The binder, a nanobody, covered a surface of a DUF6176 family protein from Lactobacillaceae where helices, strands and loops meet. The helices presented aliphatic and aromatic side chains among polar amides, the strands placed aromatic rings near acidic groups, and the loops were largely polar.

Target sequence: MLELEGFPIFSNKIEKAKDWMAFLKTNQKAVNRTLINENMVSEQIFSLTINNTFYLCWYSQQTKPSQPVQQSTDPVDIKHVQFWNECVDNSKPTLKFKLENSFTPT

Starting binder sequence: QVQLVESGGGLVQPGGSLRLSCVDSRSSSDYYFKNWYRQAPGKERELVAALIIGGYTDYADSVKGRFTISRDNAKNTVYLQMRDLKPEDTAVYYCNLRKYKSSEPAPWGQGTQVTVSS

Modelled complex:
């Protein structure tokens, strides 16, 4: 199952969001371990700005419905969730994407 | 719609204490982050306290050691205990509940005014 969704970032938290992305990169081994526990095959994070709103967009593939990260005790997940809660502006709509086609040459 | 109700604000002297309350049925759910924000006139709204997963809390540097976030699930209530209040804490305080990676709207309530002056 492939998912893509963009989350708007508070205008005053863009630098904190960059710290967040650097944190994930620095802790890649721990992040990959948590993705396995969340039934994730892969996860890529993209950024873009539209109409002066900065977004972080998750593109992910999972083997089954994701397990809630909210139930994790892993320190990497705790810090990740702290960044998300601080940075993401839920007062603005997310960017939603509909998967129209998927092709895999095998 | 919005079920969230903030209360407990008021006028207080510097060094005083107040406890803010936020009543919402979602506050008893571990899947909702519980946040307190504040907004002073002419300033952007800022996060001051959060209760996230596993009982972990997060505080703005300006309030660390003075403010404590907590909840009472039986009363569907989130609290912000404020101690050693300073004039710079004067603001409208907002409670906000939201889920990780959810597009569910998290609209702002009316807030509760806290005024710290001698």
């Amino acid at each position: 199952m492939l998912e893509l969704e963009g989350f708007p970032i508070f205008s005053n938290k863009i630098e904190k969001a960059k710290d967040w992305m650097a944190f994930l990169k620095t802790n890649q081994k721990a992040v990959n371990r948590t993705l396995i526990n969340e039934n994730m095959v892969s996860e890529q994070i993209f950024s873009l700005t539209i109409n002066n709103t900065f977004y972080l967009c998750w593109y992910s593939q999972q083997t089954k419905p994701s397990q809630p990260v909210q139930q994790s005790t892993d320190p990497v997940d705790i810090k990740h969730v702290q960044f998300w809660n601080e940075c993401v502006d839920n007062s603005k709509p997310t960017l939603k994407f509909k998967l129209e086609n998927s092709f895999t040459p095998t | 719609q919005v079920q969230l109700v903030e209360s407990g604000g008021g006028l207080v002297q510097p060094g005083g204490s107040l406890r803010l309350s936020c009543v919402d049925s979602r506050s008893s759910s571990d899947y909702y982050f519980k946040n307190w924000y504040r907004q002073a006139p002419g300033k952007e709204r800022e996060l001051v306290a959060a209760l996230i997963i596993g009982g972990y809390t997060d505080y703005a540097d300006s309030v660390k050691g003075r403010f404590t976030i907590s909840r009472d699930n039986a009363k569907n209530t989130v609290y912000l205990q404020m101690r050693d209040l300073k004039p710079e804490d004067t603001a409208v305080y907002y409670c906000n509940l939201r889920k990780y990676k959810s597009s569910e709207p998290a609209p702002w309530g009316q807030g509760t005014q806290v005024t710290v002056s001698s």

All structures and outcomes described here were predicted by computation, and none was measured experimentally. Residues are numbered sequentially along each chain, without an antibody numbering scheme.

At the start, the binder's CDR1 and CDR2 loops lay against the target's helices around Q70, I78, V81 and N85. Its CDR3 loop reached from those helices to the target's strand residues F7, E43 and W58 and loop residue N90.

## Round 1: S102E and A106S

According to the prediction, the S102E and A106S variant bound the target better than the starting design. In CDR3, position 102 gave up a backbone hydrogen bond to target N90 and only grazed F7, W84 and T94, while position 106 went from resting against N90 to bonding with it backbone to backbone. Binder S103 also gained a hydrogen bond to target E5, and binder P105 met target S91. The loop appeared to have settled differently, although neither swap could be credited alone. Both were carried forward in the running best.

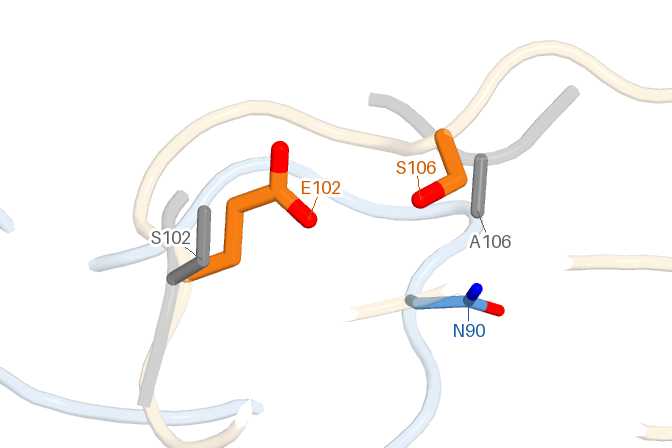
S102E and A106S near target N90, with old side chains in gray, new ones in orange and the target in blue. The close-ups each come from a single predicted structure, whose polar contacts are dashed; a bond that most other predictions lack is treated as absent in the text.

## Round 2: N35E

Carrying N35E, the design was predicted to be a far weaker binder than the running best. N35 in CDR1 had formed a hydrogen bond with target N85, and the variant could not be placed reliably on the target. A longer, charged side chain probably suited this pairing of neutral amides poorly.

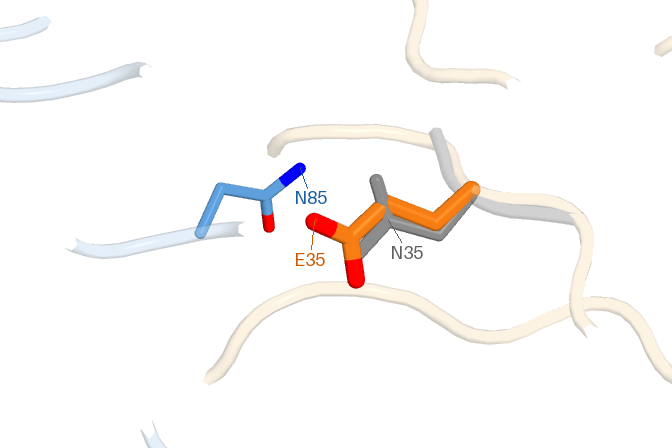
N35E beside target N85, with the variant laid onto the earlier design's pose.

## Round 3: R98L and E102S

For predicted binding, R98L with E102S was detrimental. Binder R98 had lain against target W84 and N90 and donated a hydrogen bond to the V88 backbone, whereas leucine kept only the N90 contact. Binder S102 merely brushed target F7, and the contacts of binder P105 and S106 with the target loop disappeared. Part of the arrangement gained in round 1 seemed to have come undone, through either swap or both.

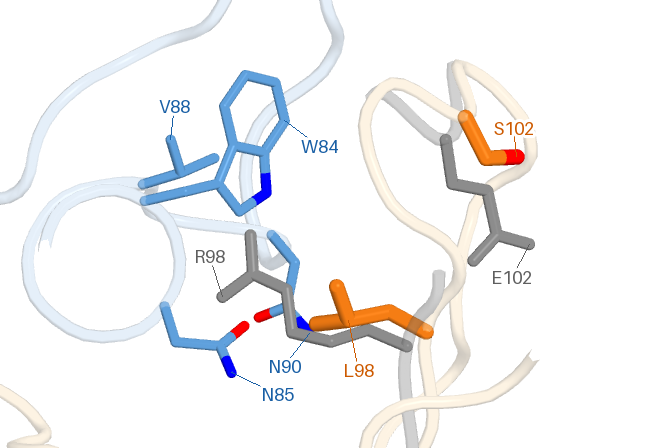
R98L and E102S with target W84, N85, V88 and N90.

## Round 4: K101M and S106A

In the prediction, the K101M and S106A variant bound about as well as the running best. Methionine lost the lysine's salt bridge to target E43 but stayed against F7 and W58 and added W84, so nonpolar contact may have offset the lost charge pair. Alanine kept the backbone hydrogen bond to target N90, which evidently needed no serine hydroxyl. Neither swap was retained.

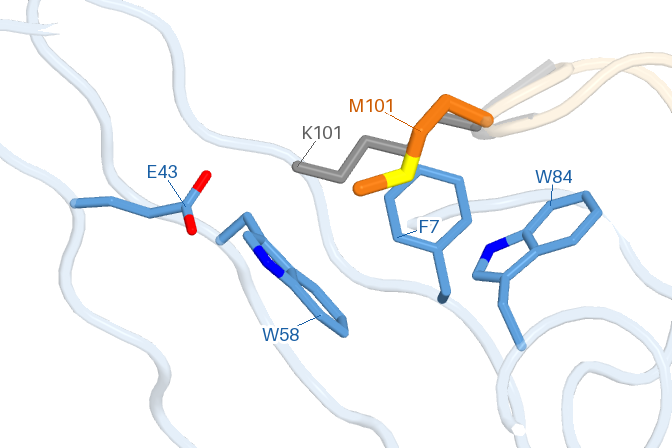
K101M among target F7, E43, W58 and W84.

## Round 5: F33M

With F33M, the design was expected to be much the same binder as the running best. Methionine preserved this CDR1 position's contacts with target V81, W84 and N85 and lost the one with Q70. A flexible hydrophobic chain apparently could stand in for the ring, but F33 stayed.

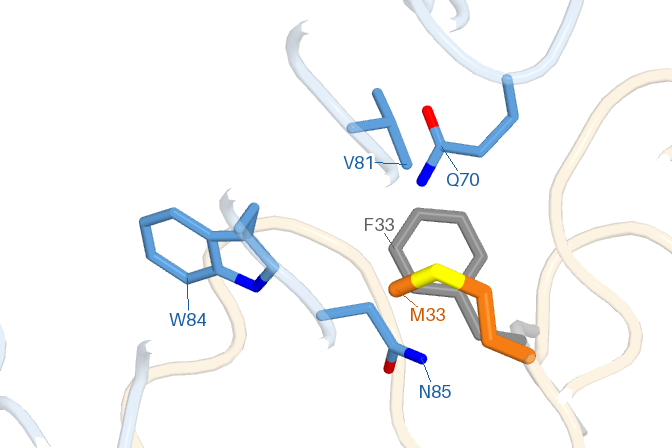
F33M with target Q70, V81, W84 and N85.

## Round 6: N35H and K99Q

For modelled binding, N35H with K99Q was strongly detrimental. Binder N35 had bonded to target N85, while binder K99 had only skimmed target Q70 and W84. No dependable binding arrangement emerged for the variant. Round 2 made position 35 the likelier cause, although a contribution from K99Q could not be excluded.

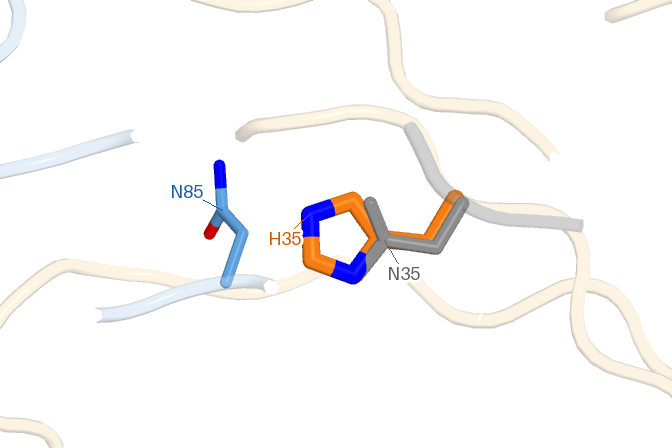
N35H beside target N85.

## Round 7: D58E and E102S

According to the prediction, the D58E and E102S variant bound worse than the running best. In CDR2, position 58 exchanged a like-charge approach to target E86 for a hydrogen bond to Q82, and binder S102 recovered its backbone bond to target N90. Against these and other gains, the binder's framework residues Y37, E44 and L47 lost contacts with target F10, S11 and E86, respectively. The contacts did not clearly explain the net loss. Both variants that restored S102 had fared worse, but neither isolated that swap.

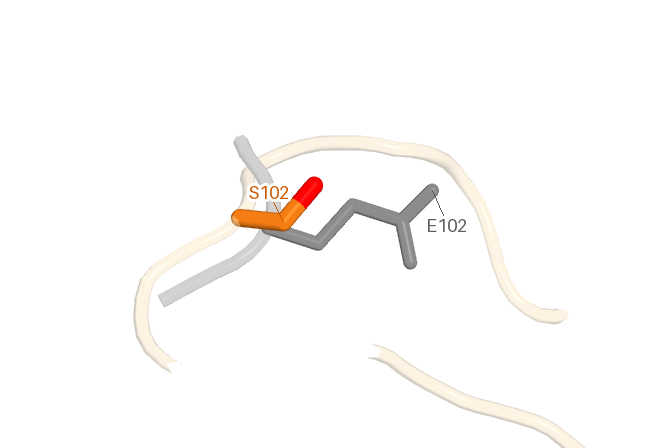
E102S, with no target residue close enough to be drawn.

## Round 8: I53V

Carrying I53V, the binder was predicted to be about as strong as the running best. The isoleucine in CDR2 had touched target Q70, I78 and V81, while the shorter valine kept only Q70. The lost hydrophobic contacts seemed to matter little, and the swap was not adopted.

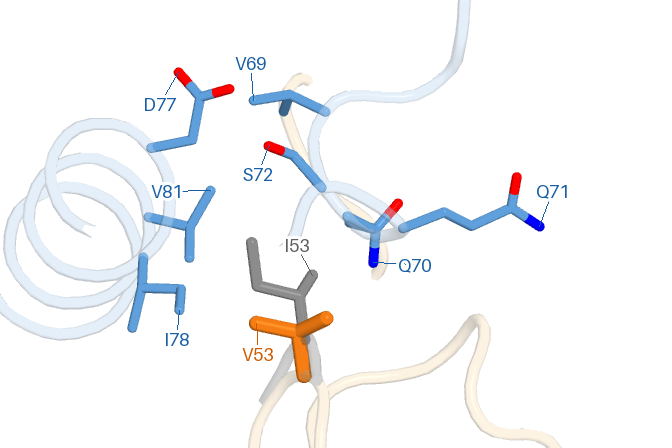
I53V with nearby target residues, including Q70, I78 and V81.

## Round 9: R98A

For computed binding, R98A was neutral. Alanine gave up the arginine's hydrogen bond to the target V88 backbone and its close contact with W84 and N90, leaving faint contact with N85 and N90. Binder W108 gained a hydrogen bond to target S91. Either that compensated or the arginine had contributed little overall, and the running best was unchanged.

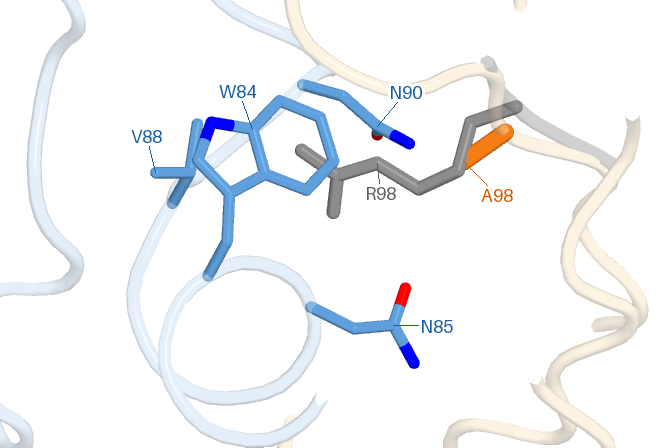
R98A with target W84, N85, V88 and N90.

## Round 10: N96V

The prediction had the N96V variant binding much like the running best. Valine could not reproduce the asparagine's hydrogen bond to target N90 and scarcely reached that residue. The bond appeared dispensable in this design, though N96 remained.

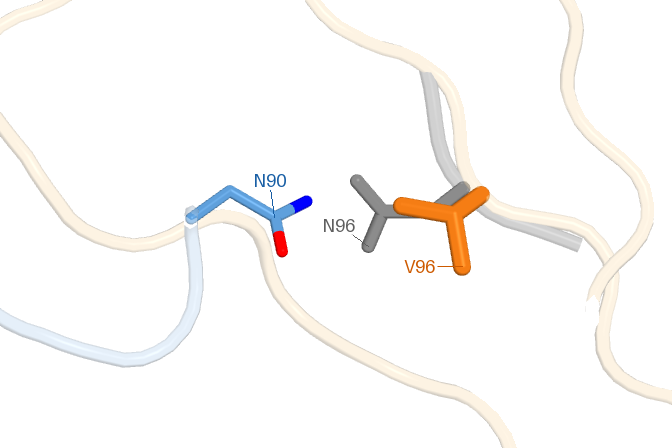
N96V beside target N90.

## Round 11: E102Y

With E102Y, the design was expected to be a much weaker binder than the running best. The glutamate had made only glancing contact with target F7, W84 and T94, yet the variant had no convincing placement. Such light contacts did not explain so large an effect. One possibility was that the loop could not accommodate a bulky ring beside the target's strands.

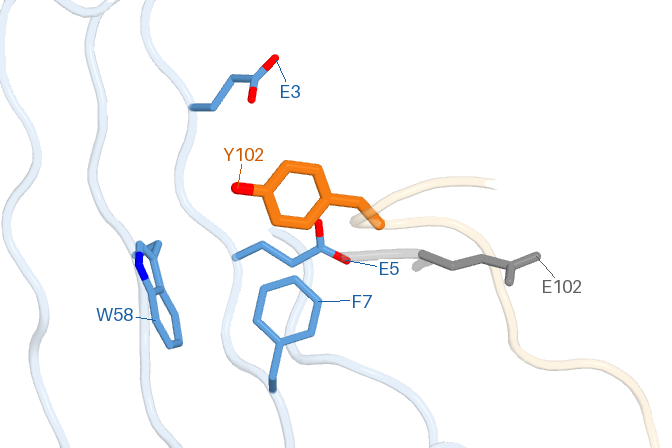
E102Y near target E3, E5, F7 and W58, with the variant laid onto the earlier design's pose.

## Round 12: I53T

For predicted binding, I53T was neutral. Threonine lost the isoleucine's contacts with target I78 and V81, but lay against Q70 and Q71 and formed a hydrogen bond to the Q70 backbone. As in round 8, the position seemed not to need a large hydrophobic group. I53 was kept.

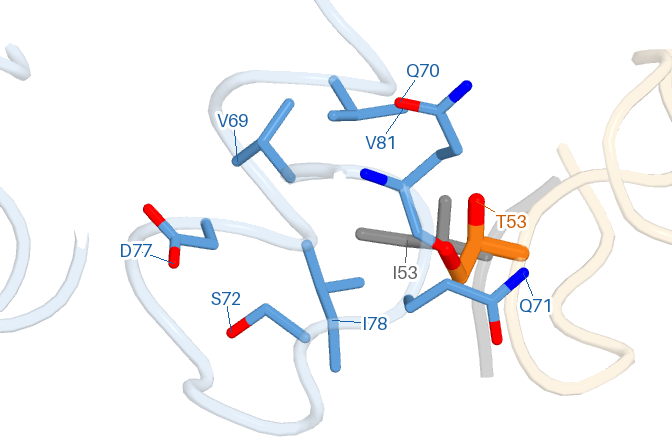
I53T with nearby target residues, including Q70, Q71, I78 and V81.

## Round 13: Y100G

According to the model, the Y100G variant bound far worse than the running best. The CDR3 tyrosine had nestled among target V69, H80, V81 and W84 and formed a hydrogen bond with H80. With glycine, the complex could not be modelled with confidence. Removing the ring probably left this largely hydrophobic patch unfilled and may also have loosened the loop.

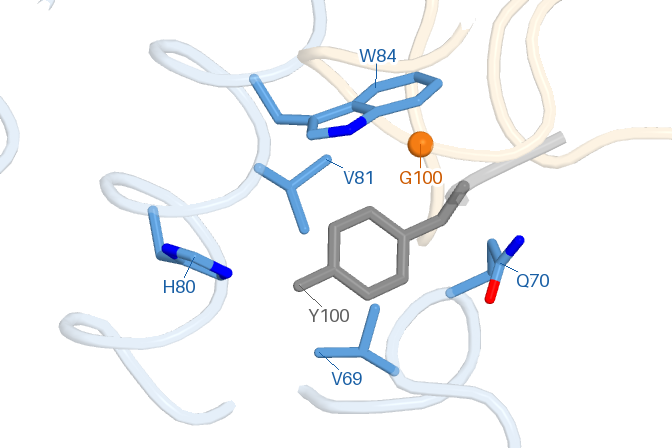
Y100G with target V69, Q70, H80, V81 and W84, the variant being laid onto the earlier design's pose.

## Round 14: R98V

Carrying R98V, the binder was predicted to differ little from the running best. Valine lacked the arginine's bond to the target V88 backbone and sat only loosely near W84, N85 and N90, while binder E44 gained contacts with target F10 and S11. Like alanine, it suggested that arginine was replaceable, and it was not carried forward.

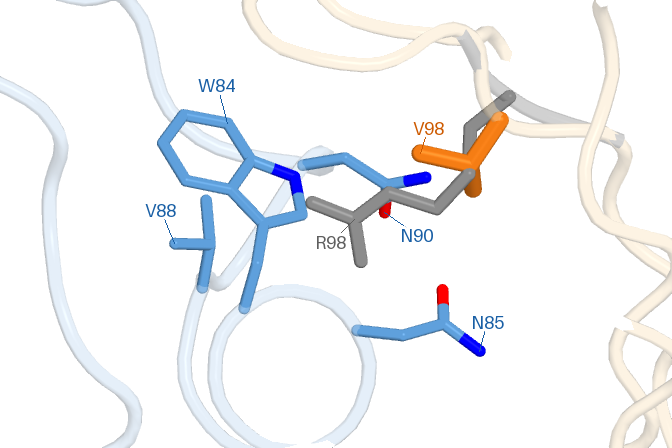
R98V with target W84, N85, V88 and N90.

## Round 15: R98G and S106G

For modelled binding, R98G with S106G was detrimental. Position 98 lost its hold on target W84, V88 and N90, and the backbone bond from position 106 to N90 dwindled to a light touch. Because alanine had been tolerated at each position, the added flexibility of glycine was a plausible cause, though the two swaps were not separated.

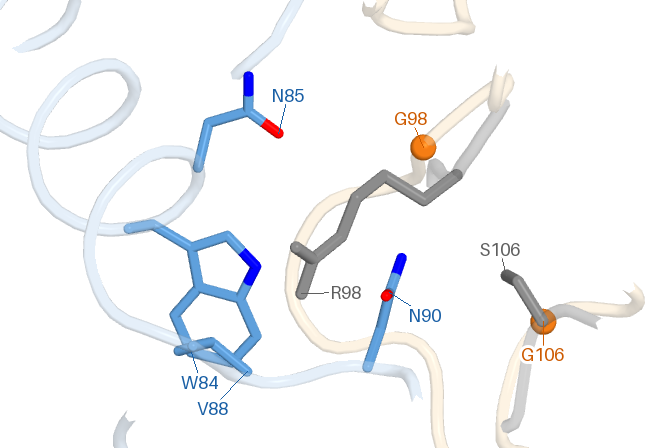
R98G and S106G with target W84, N85, V88 and N90.

## Round 16: K101G and E104D

In the prediction, the K101G and E104D variant bound much worse than the running best. Binder K101 had rested on target F7 and W58 and paired with E43, whereas binder E104 had hardly reached target K96. The variant's position on the target was uncertain. Since methionine had been tolerated at 101, loss of a long side chain against the aromatic rings was the likelier explanation, but E104D could have contributed.

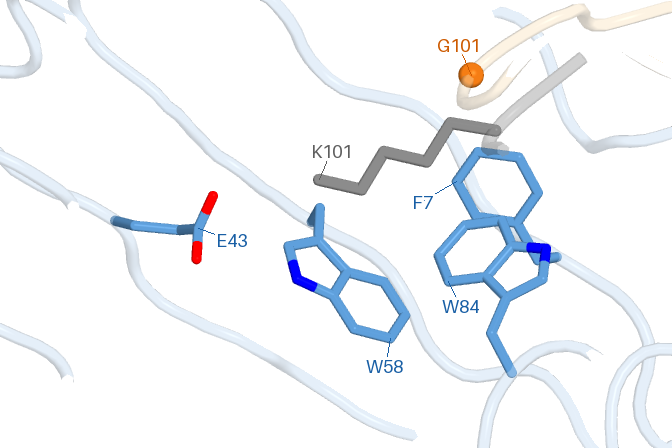
K101G among target F7, E43, W58 and W84.

## Round 17: R98K

With R98K, the design was predicted to be a far stronger binder than the running best. Lysine kept the hydrogen bond to the target V88 backbone, added one to the N85 backbone, and lay against N85 and N90 instead of W84 and N90. The backbone of binder L97 now bonded to target N90, and binder W108 engaged target F10 and S91. Binder D58 no longer sat near the like charge of target E86, although binder E44 and L47 lost contacts. The compact ammonium group probably fitted the backbone carbonyls better than arginine's broad guanidinium group. This variant became the running best.

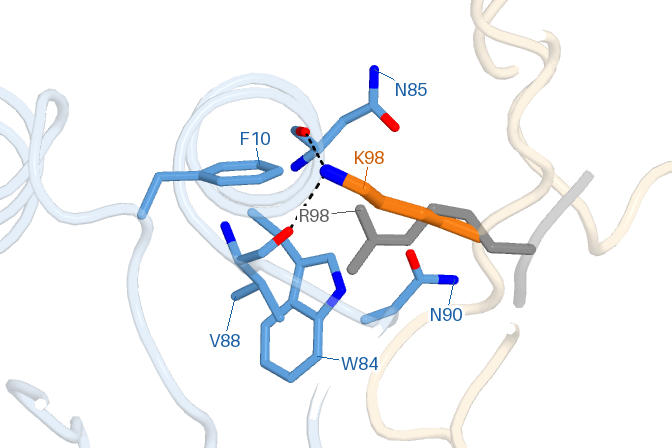
R98K with target F10, W84, N85, V88 and N90.

## Round 18: K98T

For computed binding, K98T was strongly detrimental. Threonine formed a hydrogen bond with target N85 and touched N90, but lacked the lysine's bonds to the N85 and V88 backbone. Binder N96 and L97 lost their bonds to target N90, and binder D58 again approached target E86. This was compatible with the neutral results for alanine and valine, which had been compared with arginine: a short side chain apparently forfeited a benefit particular to lysine.

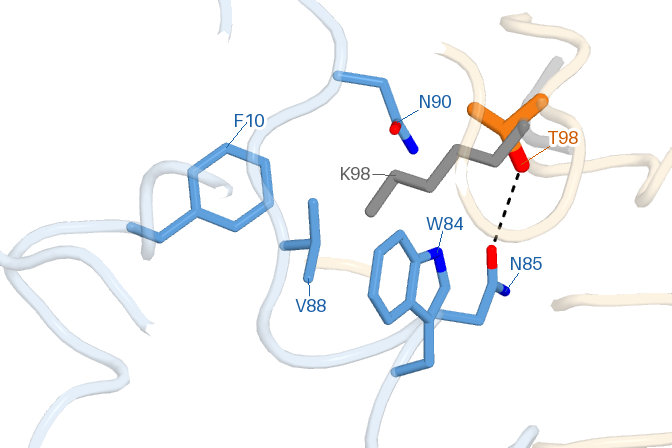
K98T with target F10, W84, N85, V88 and N90.

## The final design and the target's preferences

The best design overall came from round 17 and carried R98K, S102E and A106S. It was predicted to bind far better than the starting design, and its interface was modelled with confidence.

Final binder sequence: QVQLVESGGGLVQPGGSLRLSCVDSRSSSDYYFKNWYRQAPGKERELVAALIIGGYTDYADSVKGRFTISRDNAKNTVYLQMRDLKPEDTAVYYCNLKKYKESEPSPWGQGTQVTVSS

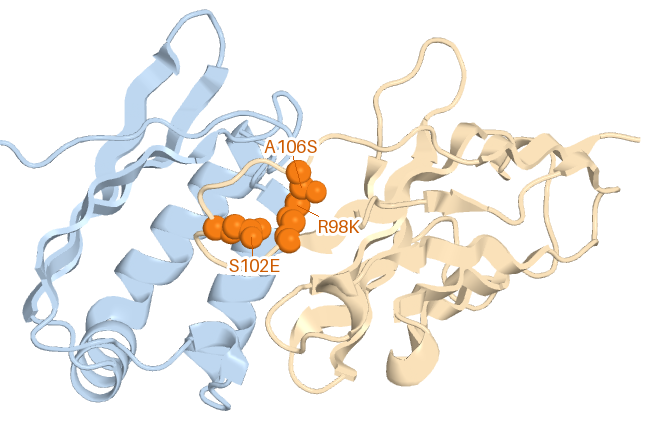
The final complex, with the target in pale blue, the binder in pale orange and the side chains that differ from the start as orange spheres.

The predictions favored an interface carried mainly by the binder's CDR3. They preferred lysine at 98 to reach the target backbone at N85 and V88, tyrosine at 100 to fill the patch around target H80 and W84, and a long side chain at 101, lysine or methionine, against target F7 and W58. Glutamate at 102 with serine at 106 was favored as a pair, although alanine also supported the backbone bond from 106 to target N90. In CDR1, the preference was for asparagine at 35 opposite target N85, with either phenylalanine or methionine at 33. Binder positions 53 and 96 tolerated the swaps tried.

The predictions argued against glutamate at binder position 35, threonine in place of lysine at 98, glycine at 100 and a bulky ring at 102. Less certainly, because the swaps came in pairs, they also disfavored histidine at 35, a return to serine at 102, and glycine at 98, 101 or 106.